# Mutating a minibinder against an Exiguobacterium MpsC domain protein

The target is the Na+-translocating membrane potential-generating system MpsC domain-containing protein from Exiguobacterium.

Target sequence: MISAQEAYFIKKELNEKFEDPRISCDFSIFSLEPFQLLLHVQEDVDELSTEIRYGLSRKIRSQLTQLDARVGGEPVKTVYVISAPLISDRSYCVILQ

Starting binder sequence: DIEENEDGLYDYTIRKIDADGNVETQKIKAIMSKRQLKRLFKHGRRSYKRKGEVLSYKETKDEIELSFRLKDGTIYEQKMTLIGILQ

In silico complex, binder last:
């Protein structure tokens, strides 16, 4: 279970420090319980390929490791970037485990 | 007035009405800046104009509503209401 402090730290630090050369993006908290981030893509492009989403998940995990980000006091081990079709074509749910 | 990059806590309600009239409601707490919120609903409106029909859009000081109908007849009604400001 994530604390509000842990969630907000992750949101702010990713927005400040996370970058990707192919896409412009930023992060919000989609849900506190269960905890899910929302990745917003700024470019007017089609849905991101699986390859790009895997690359983003690895980069996000690397950034969170460098920040020593925690969820319920535990280090983040796995990051998933998945489609969020109910919201928009340019938003992705980011799940931290 | 709230600055564009100032984060807010929102009640986010999603109501799904399928073609048979069955209703499913989700309520979650979200944290977004005002800029992120406006962009999310702007992009949502454009996405659903391509995939169906936008039924209504309403924006007030503390609230945004968006309703759309998909080609299969499913209706989604969405509402985000500001309930707090984070520092």
């Amino acid at each position: 279970m994530i604390s509000a402090q842990e969630a907000y730290f992750i949101k702010k630090e990713l927005n400040e420090k996370f970058e990707d050369p192919r896409i412009s993006c930023d992060f919000s908290i989609f849900s506190l319980e269960p905890f899910q981030l929302l990745l917003h893509v700024q470019e007017d492009v089609d849905e991101l390929s699986t390859e790009i989403r895997y690359g983003l998940s690895r980069k996000i995990r690397s950034q969170l490791t460098q920040l020593d980000a925690r969820v319920g006091g535990e280090p983040v081990k796995t990051v998933y970037v998945i489609s969020a079709p109910l919201i928009s074509d340019r938003s992705y749910c980011v799940i931290l485990q | 007035d709230i600055e564009e990059n100032e984060d807010g806590l929102y009640d986010y309600t999603i109501r799904k009405i399928d073609a048979d009239g069955n209703v499913e409601t989700q309520k979650i707490k979200a944290i977004m800046s005002k800029r992120q919120l406006k962009r999310l609903f702007k992009h949502g409106r454009r996405s659903y104009k391509r995939k169906g029909e936008v039924l209504s859009y309403k924006e007030t000081k503390d609230e945004i509503e968006l309703s759309f109908r998909l080609k299969d007849g499913t209706i989604y009604e969405q509402k985000m209401t500001l309930i707090g400001i984070l520092q």

All structures and binding effects here are computed rather than measured, so they may be mistaken.

## K29V

Carrying K29V, the modelled complex appears less stable than the starting one. Binder K29, on strand 2, makes a backbone-to-backbone hydrogen bond with target L32. Valine loses it and only grazes target F30, S31 and L32, while binder I31 also loses contact with L32. Valine usually suits strands, but here it seems to disturb the pairing.

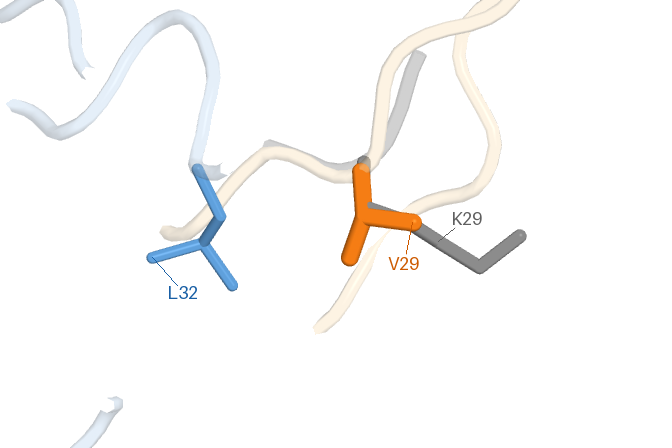
K29V beside target L32, with the old side chain in gray, the new one in orange and the target in blue. Throughout, dashed lines are the polar contacts of just the one model drawn; a bond that most other predictions lack is treated as absent in the text.

## D7A/K51A

For the D7A/K51A variant, predicted affinity falls sharply from the start. Binder D7, on strand 1, hydrogen-bonds to target Y8 and forms a salt bridge with target K11. Binder K51, on helix 1, pairs with target D89. Alanine can make none of these bonds, and no reliable binding mode emerges. Either mutation, or both, could be responsible.

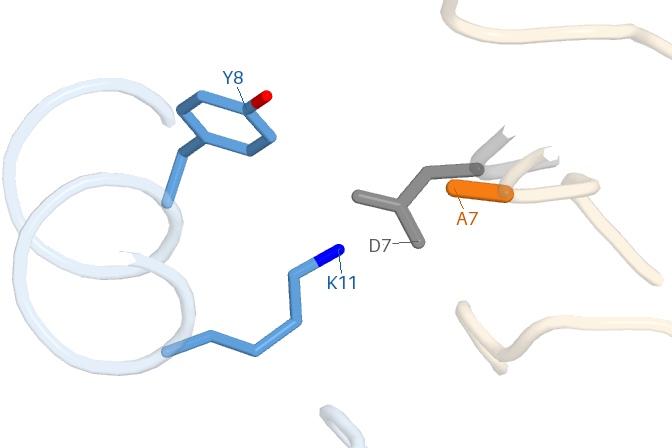
D7A with target Y8 and K11.

## A30V

What happens to predicted binding with A30V is that it goes down. Binder A30, on strand 2, lightly touches target I29 and F30. With valine, the binder cannot be placed with confidence, so I can only infer that a branched side chain crowds the paired strands.

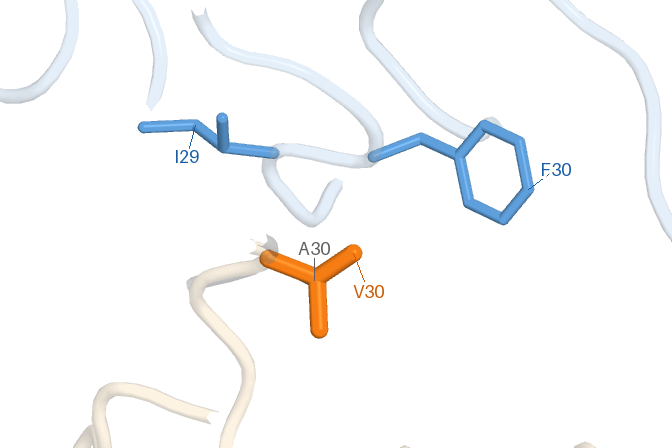
A30V next to target I29 and F30.

## Y76Q

Next is Y76Q, and predicted affinity is about maintained. Binder Y76, on strand 5, rests against target L86, which glutamine hardly reaches. That aromatic contact appears dispensable, but removing it gains nothing, so the starting design stays.

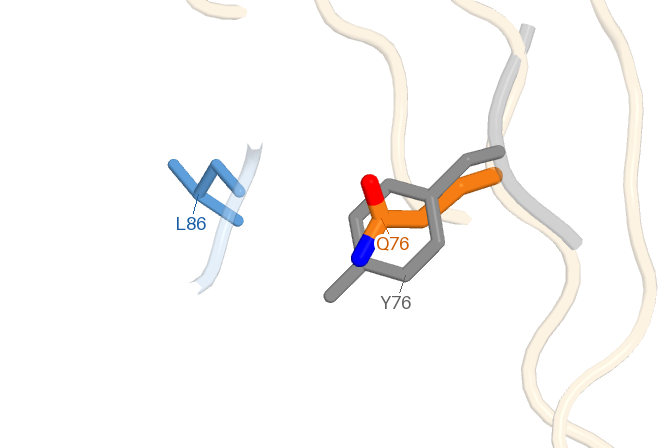
Y76Q near target L86.

## A30L

With A30L, the modelled complex appears far less stable than the starting one. Alanine's light contact with target I29 and F30 gives way to an uncertain binding mode. Leucine is larger than valine and fares worse, which suggests there is little room at this spot on strand 2.

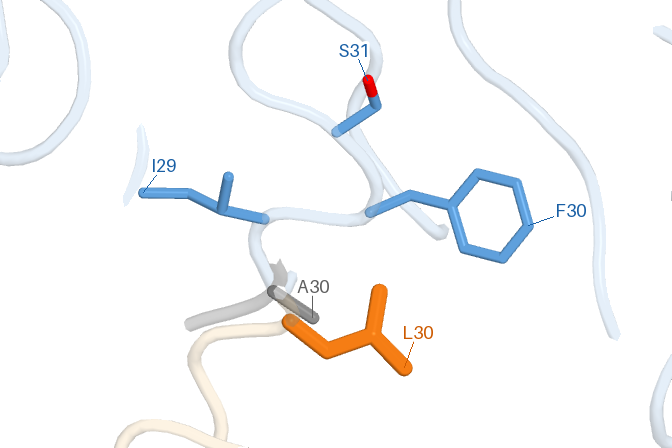
A30L alongside target I29, F30 and S31.

## I28K

For the I28K variant, predicted affinity improves greatly. Binder I28, on strand 2, lies against target F30 and S31. Lysine keeps only the S31 contact, while neighbouring binder K29 now settles against target L32. A flexible, polar side chain may let the strand sit better, though these modest changes hardly explain so large a gain. This becomes the best design so far.

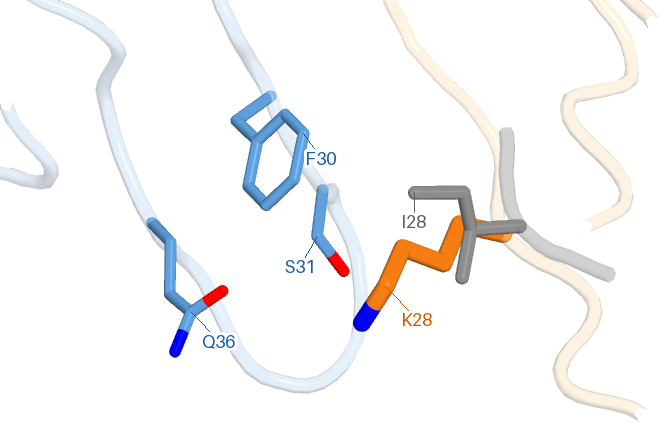
I28K with target F30, S31 and Q36.

## I31Y

Add I31Y to that design, and predicted binding goes down steeply. Binder I31, on strand 2, nestles among target Y8, K11, I29 and L32, and its backbone hydrogen-bonds to that of I29. Tyrosine leaves no dependable model of the complex, probably because its long, polar-tipped ring does not fit this largely hydrophobic site.

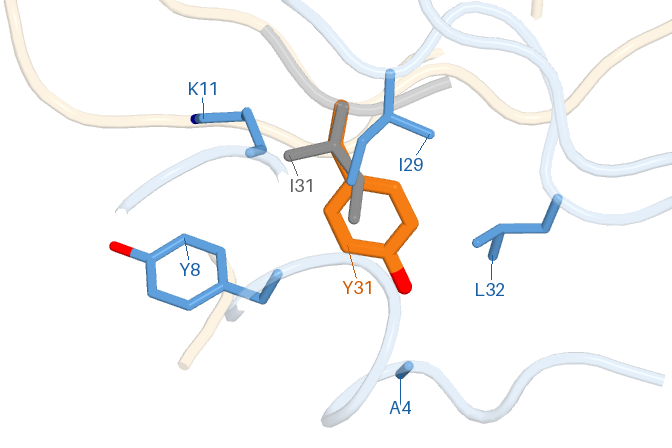
I31Y among target A4, Y8, K11, I29 and L32.

## G8A/Y48M

On to G8A/Y48M, where expected affinity is about unchanged. Binder position 8, on strand 1, has no lasting target contact with either residue. On helix 1, methionine keeps tyrosine's packing against target L86 but loses its hydrogen bonds to the backbone of target P85 and L86. Binder K51 picks up a bond to the P85 backbone, perhaps compensating. Neither mutation is kept.

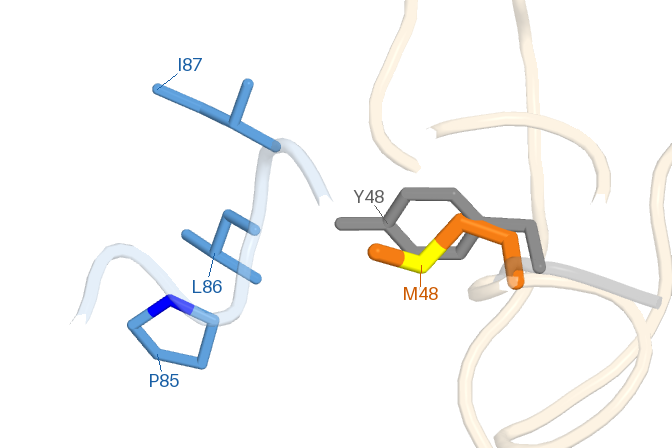
Y48M beside target P85, L86 and I87.

## Y12N

Carrying Y12N, the modelled complex appears more stable than the best design so far. Binder Y12, on strand 1, leans on target F30 and I87. Asparagine gives up I87 but still touches F30 and adds a hydrogen bond to its backbone.

Binder I14 and M32 also close in on target F30, and binder K28 gains a hydrogen bond to target Q36. The smaller amide plausibly satisfies a backbone group while letting its neighbours gather around the ring. Y12N is carried forward with I28K.

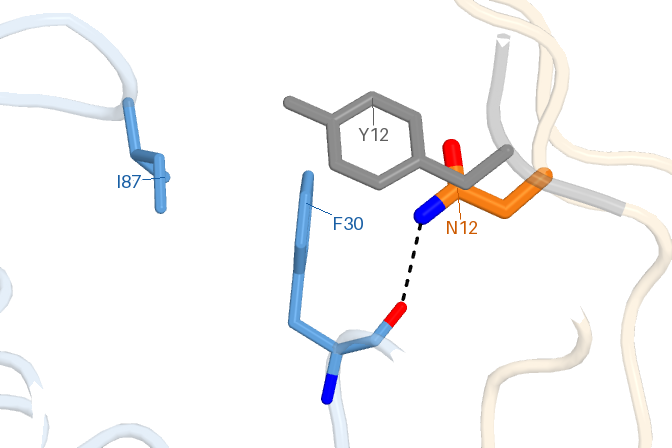
Y12N with target F30 and I87.

## E6Q/S47N

For the E6Q/S47N variant, computed affinity holds roughly steady. Binder position 6 is in a loop and makes no persistent target contact either way. On helix 1, position 47 switches its hydrogen bond from the backbone of target D89 to that of P85, and binder R46 replaces K51 in a salt bridge with D89. These look like even trades, and the pair is dropped.

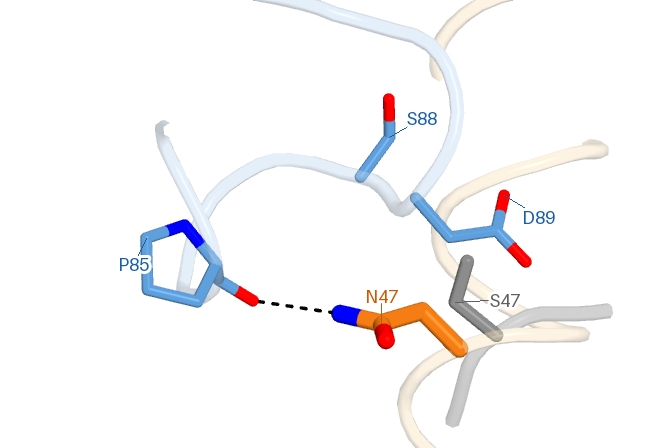
S47N near target P85, S88 and D89.

## I14M/S33A

With I14M/S33A, predicted binding goes down. Binder I14, on strand 1, sits against target F30, whereas methionine only brushes target L86. On strand 2, alanine loses serine's faint contact with target K11. The hydrogen bond from binder Q36 to target K11 and the salt bridge from binder R39 to target D26 also disappear. The cost cannot be assigned to one mutation.

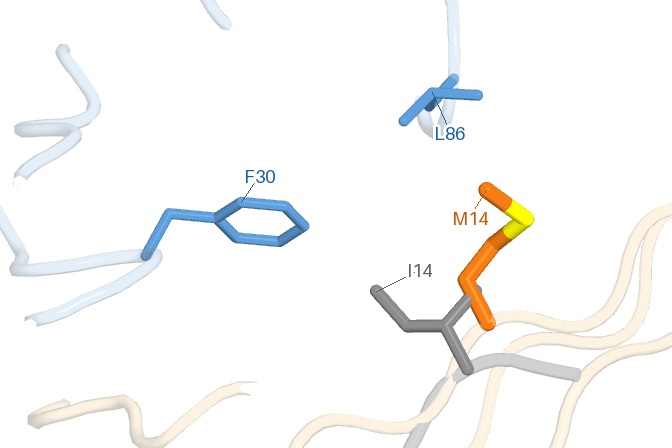
I14M with target F30 and L86.

## K28Y/I31V

Next comes K28Y/I31V, both on strand 2, and predicted affinity worsens. Tyrosine reaches target F30 but gives up lysine's hydrogen bond to target Q36. Valine, a carbon smaller than isoleucine, keeps the backbone pairing with target I29 but loses target Y8 and L32. Binder N12 also loses its bond to the target F30 backbone. Both underfilling and missing hydrogen bonds could contribute.

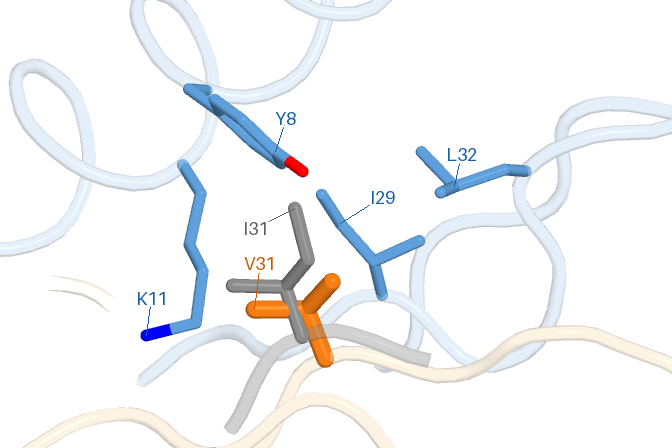
I31V among target Y8, K11, I29 and L32.

## I31L/L86I

With I31L/L86I, the modelled complex appears less stable than the best design so far. Leucine at binder position 31 holds on to target Y8 and I29 but loses K11 and L32. Binder loop position 86 touches target Y8 before and after. The contacts hint that isoleucine's shape matters at 31, although this design does not separate the two mutations.

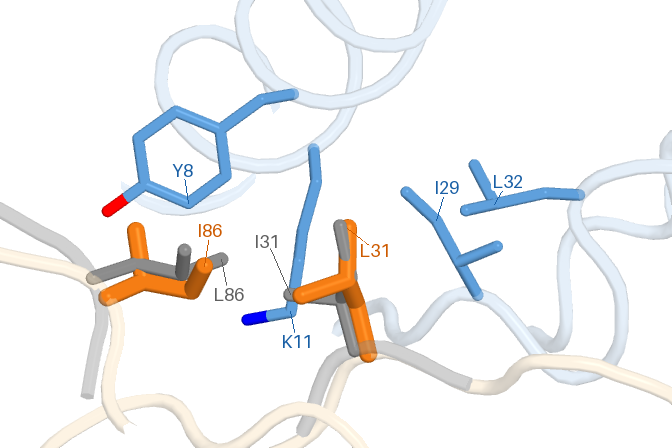
I31L/L86I with target Y8, K11, I29 and L32.

## L40F/G44L

For the L40F/G44L variant, predicted affinity improves. Both positions are on binder helix 1. Phenylalanine contacts target F30 and I87, as leucine did, and position 44 still only skims target I87.

The ring may cover this hydrophobic patch more fully, and replacing glycine may steady the helix, but the contacts do not show why the pair helps. Both mutations join the best design so far.

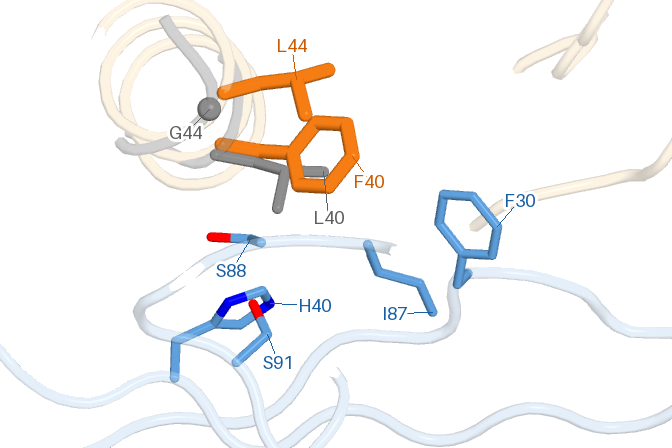
L40F/G44L facing target F30, H40, I87, S88 and S91.

## M32I

What M32I does to predicted binding is lower it sharply. Binder M32, on strand 2, spans target S28 and F30, while isoleucine reaches only S28. Binder N12 stops packing against F30, and binder F40 shifts from target F30 and I87 to L38, H40 and S91. Methionine's long, unbranched side chain seems to hold the cluster around F30 together.

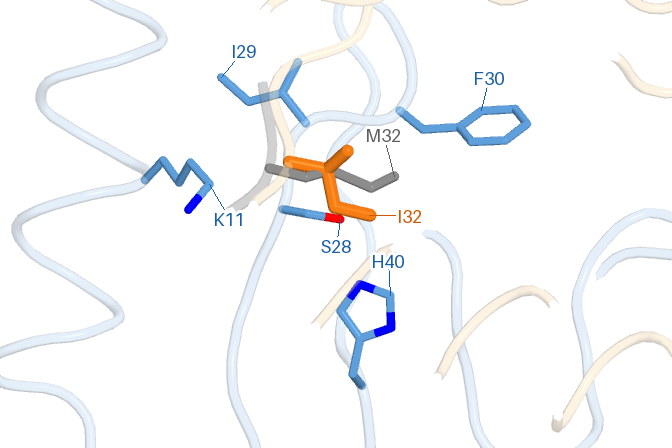
M32I with target K11, S28, I29, F30 and H40.

## N12Y/L44A

On to N12Y/L44A, where expected affinity is worse. Restoring tyrosine removes the hydrogen bond to the target F30 backbone, and binder I14 and M80 lose contact with that residue. Alanine at binder position 44, like leucine, scarcely meets the target. This agrees with the earlier gain from Y12N, though L44A may share the cost.

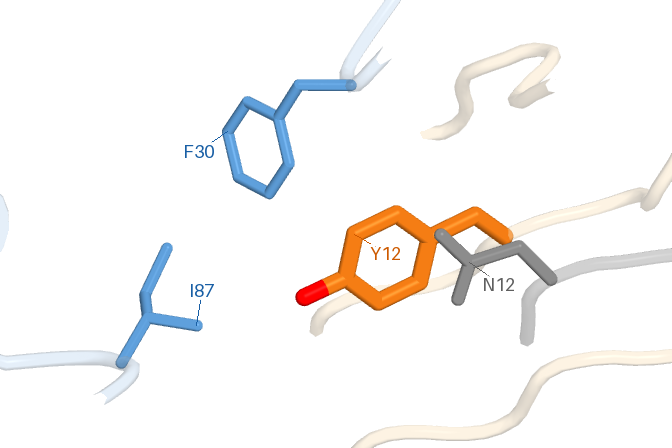
N12Y beside target F30 and I87.

## Q36I

Carrying Q36I, the modelled complex appears less stable than the best design so far. Binder Q36, on helix 1, hydrogen-bonds to target K11, D26 and the backbone of F27. Isoleucine lies against target D26 and H40, but its side chain cannot make those bonds. A new salt bridge from binder R35 to target D26 apparently does not make up for them.

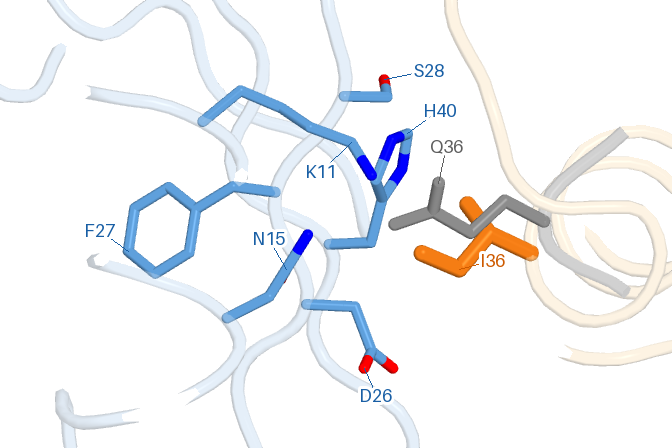
Q36I with nearby target residues, including K11, D26, F27 and H40.

## D7E

For the D7E variant, predicted affinity declines. Glutamate keeps the salt bridge with target K11 and still touches target Y8, but loses aspartate's hydrogen bond to Y8 and its packing against K11. Binder R46 also ends up near the like-charged target R90. Side-chain length seems to matter here even when the charge is preserved, so aspartate stays.

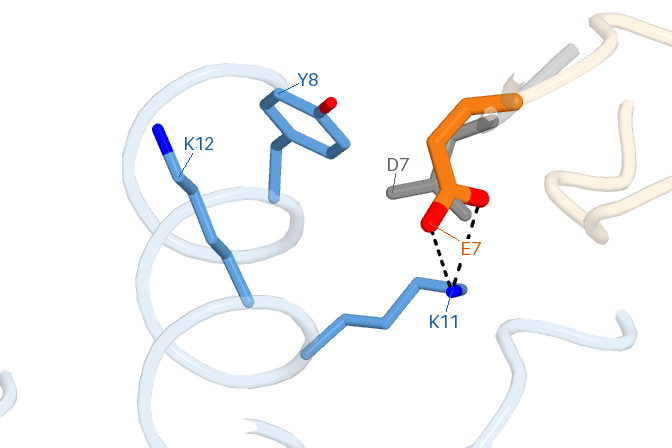
D7E next to target Y8, K11 and K12.

## What this target wants from a binder

The best design overall carries Y12N/I28K/L40F/G44L. It is predicted to bind far better than the start, with a confidently modelled interface.

Final binder sequence: DIEENEDGLYDNTIRKIDADGNVETQKKKAIMSKRQLKRFFKHLRRSYKRKGEVLSYKETKDEIELSFRLKDGTIYEQKMTLIGILQ

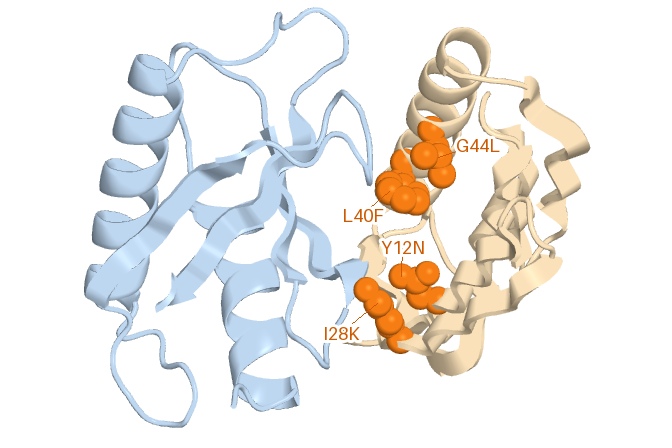
The whole final complex, with the target in pale blue, the binder in pale orange and the side chains that differ from the start as orange spheres.

The predictions favor a binder strand that pairs with the backbone of target I29 and L32. Along it, they prefer lysine at 28 and 29, a small alanine at 30, isoleucine at 31 and a flexible methionine at 32. Target F30 is the hydrophobic centre, surrounded by binder I14, A30, M32, F40 and M80, with the small amide of binder N12 bonding to its backbone. Binder F40 and L44 are supported only as a pair.

Around that centre, the predictions favor well-placed polar groups: a short acid at binder position 7 for target Y8 and K11, and glutamine at 36 for target K11, D26 and F27. Basic residues on helix 1 meet target D26, E43 and D89, though none is tested alone.

Binder positions 6, 8, 47, 48 and 76 appear to tolerate the mutations tried. The changes to avoid, going by these models, are added bulk at 30, a different size or shape at 31, beta-branched residues at 29, 32 or 36, and removing the charges at 7 and 51 together.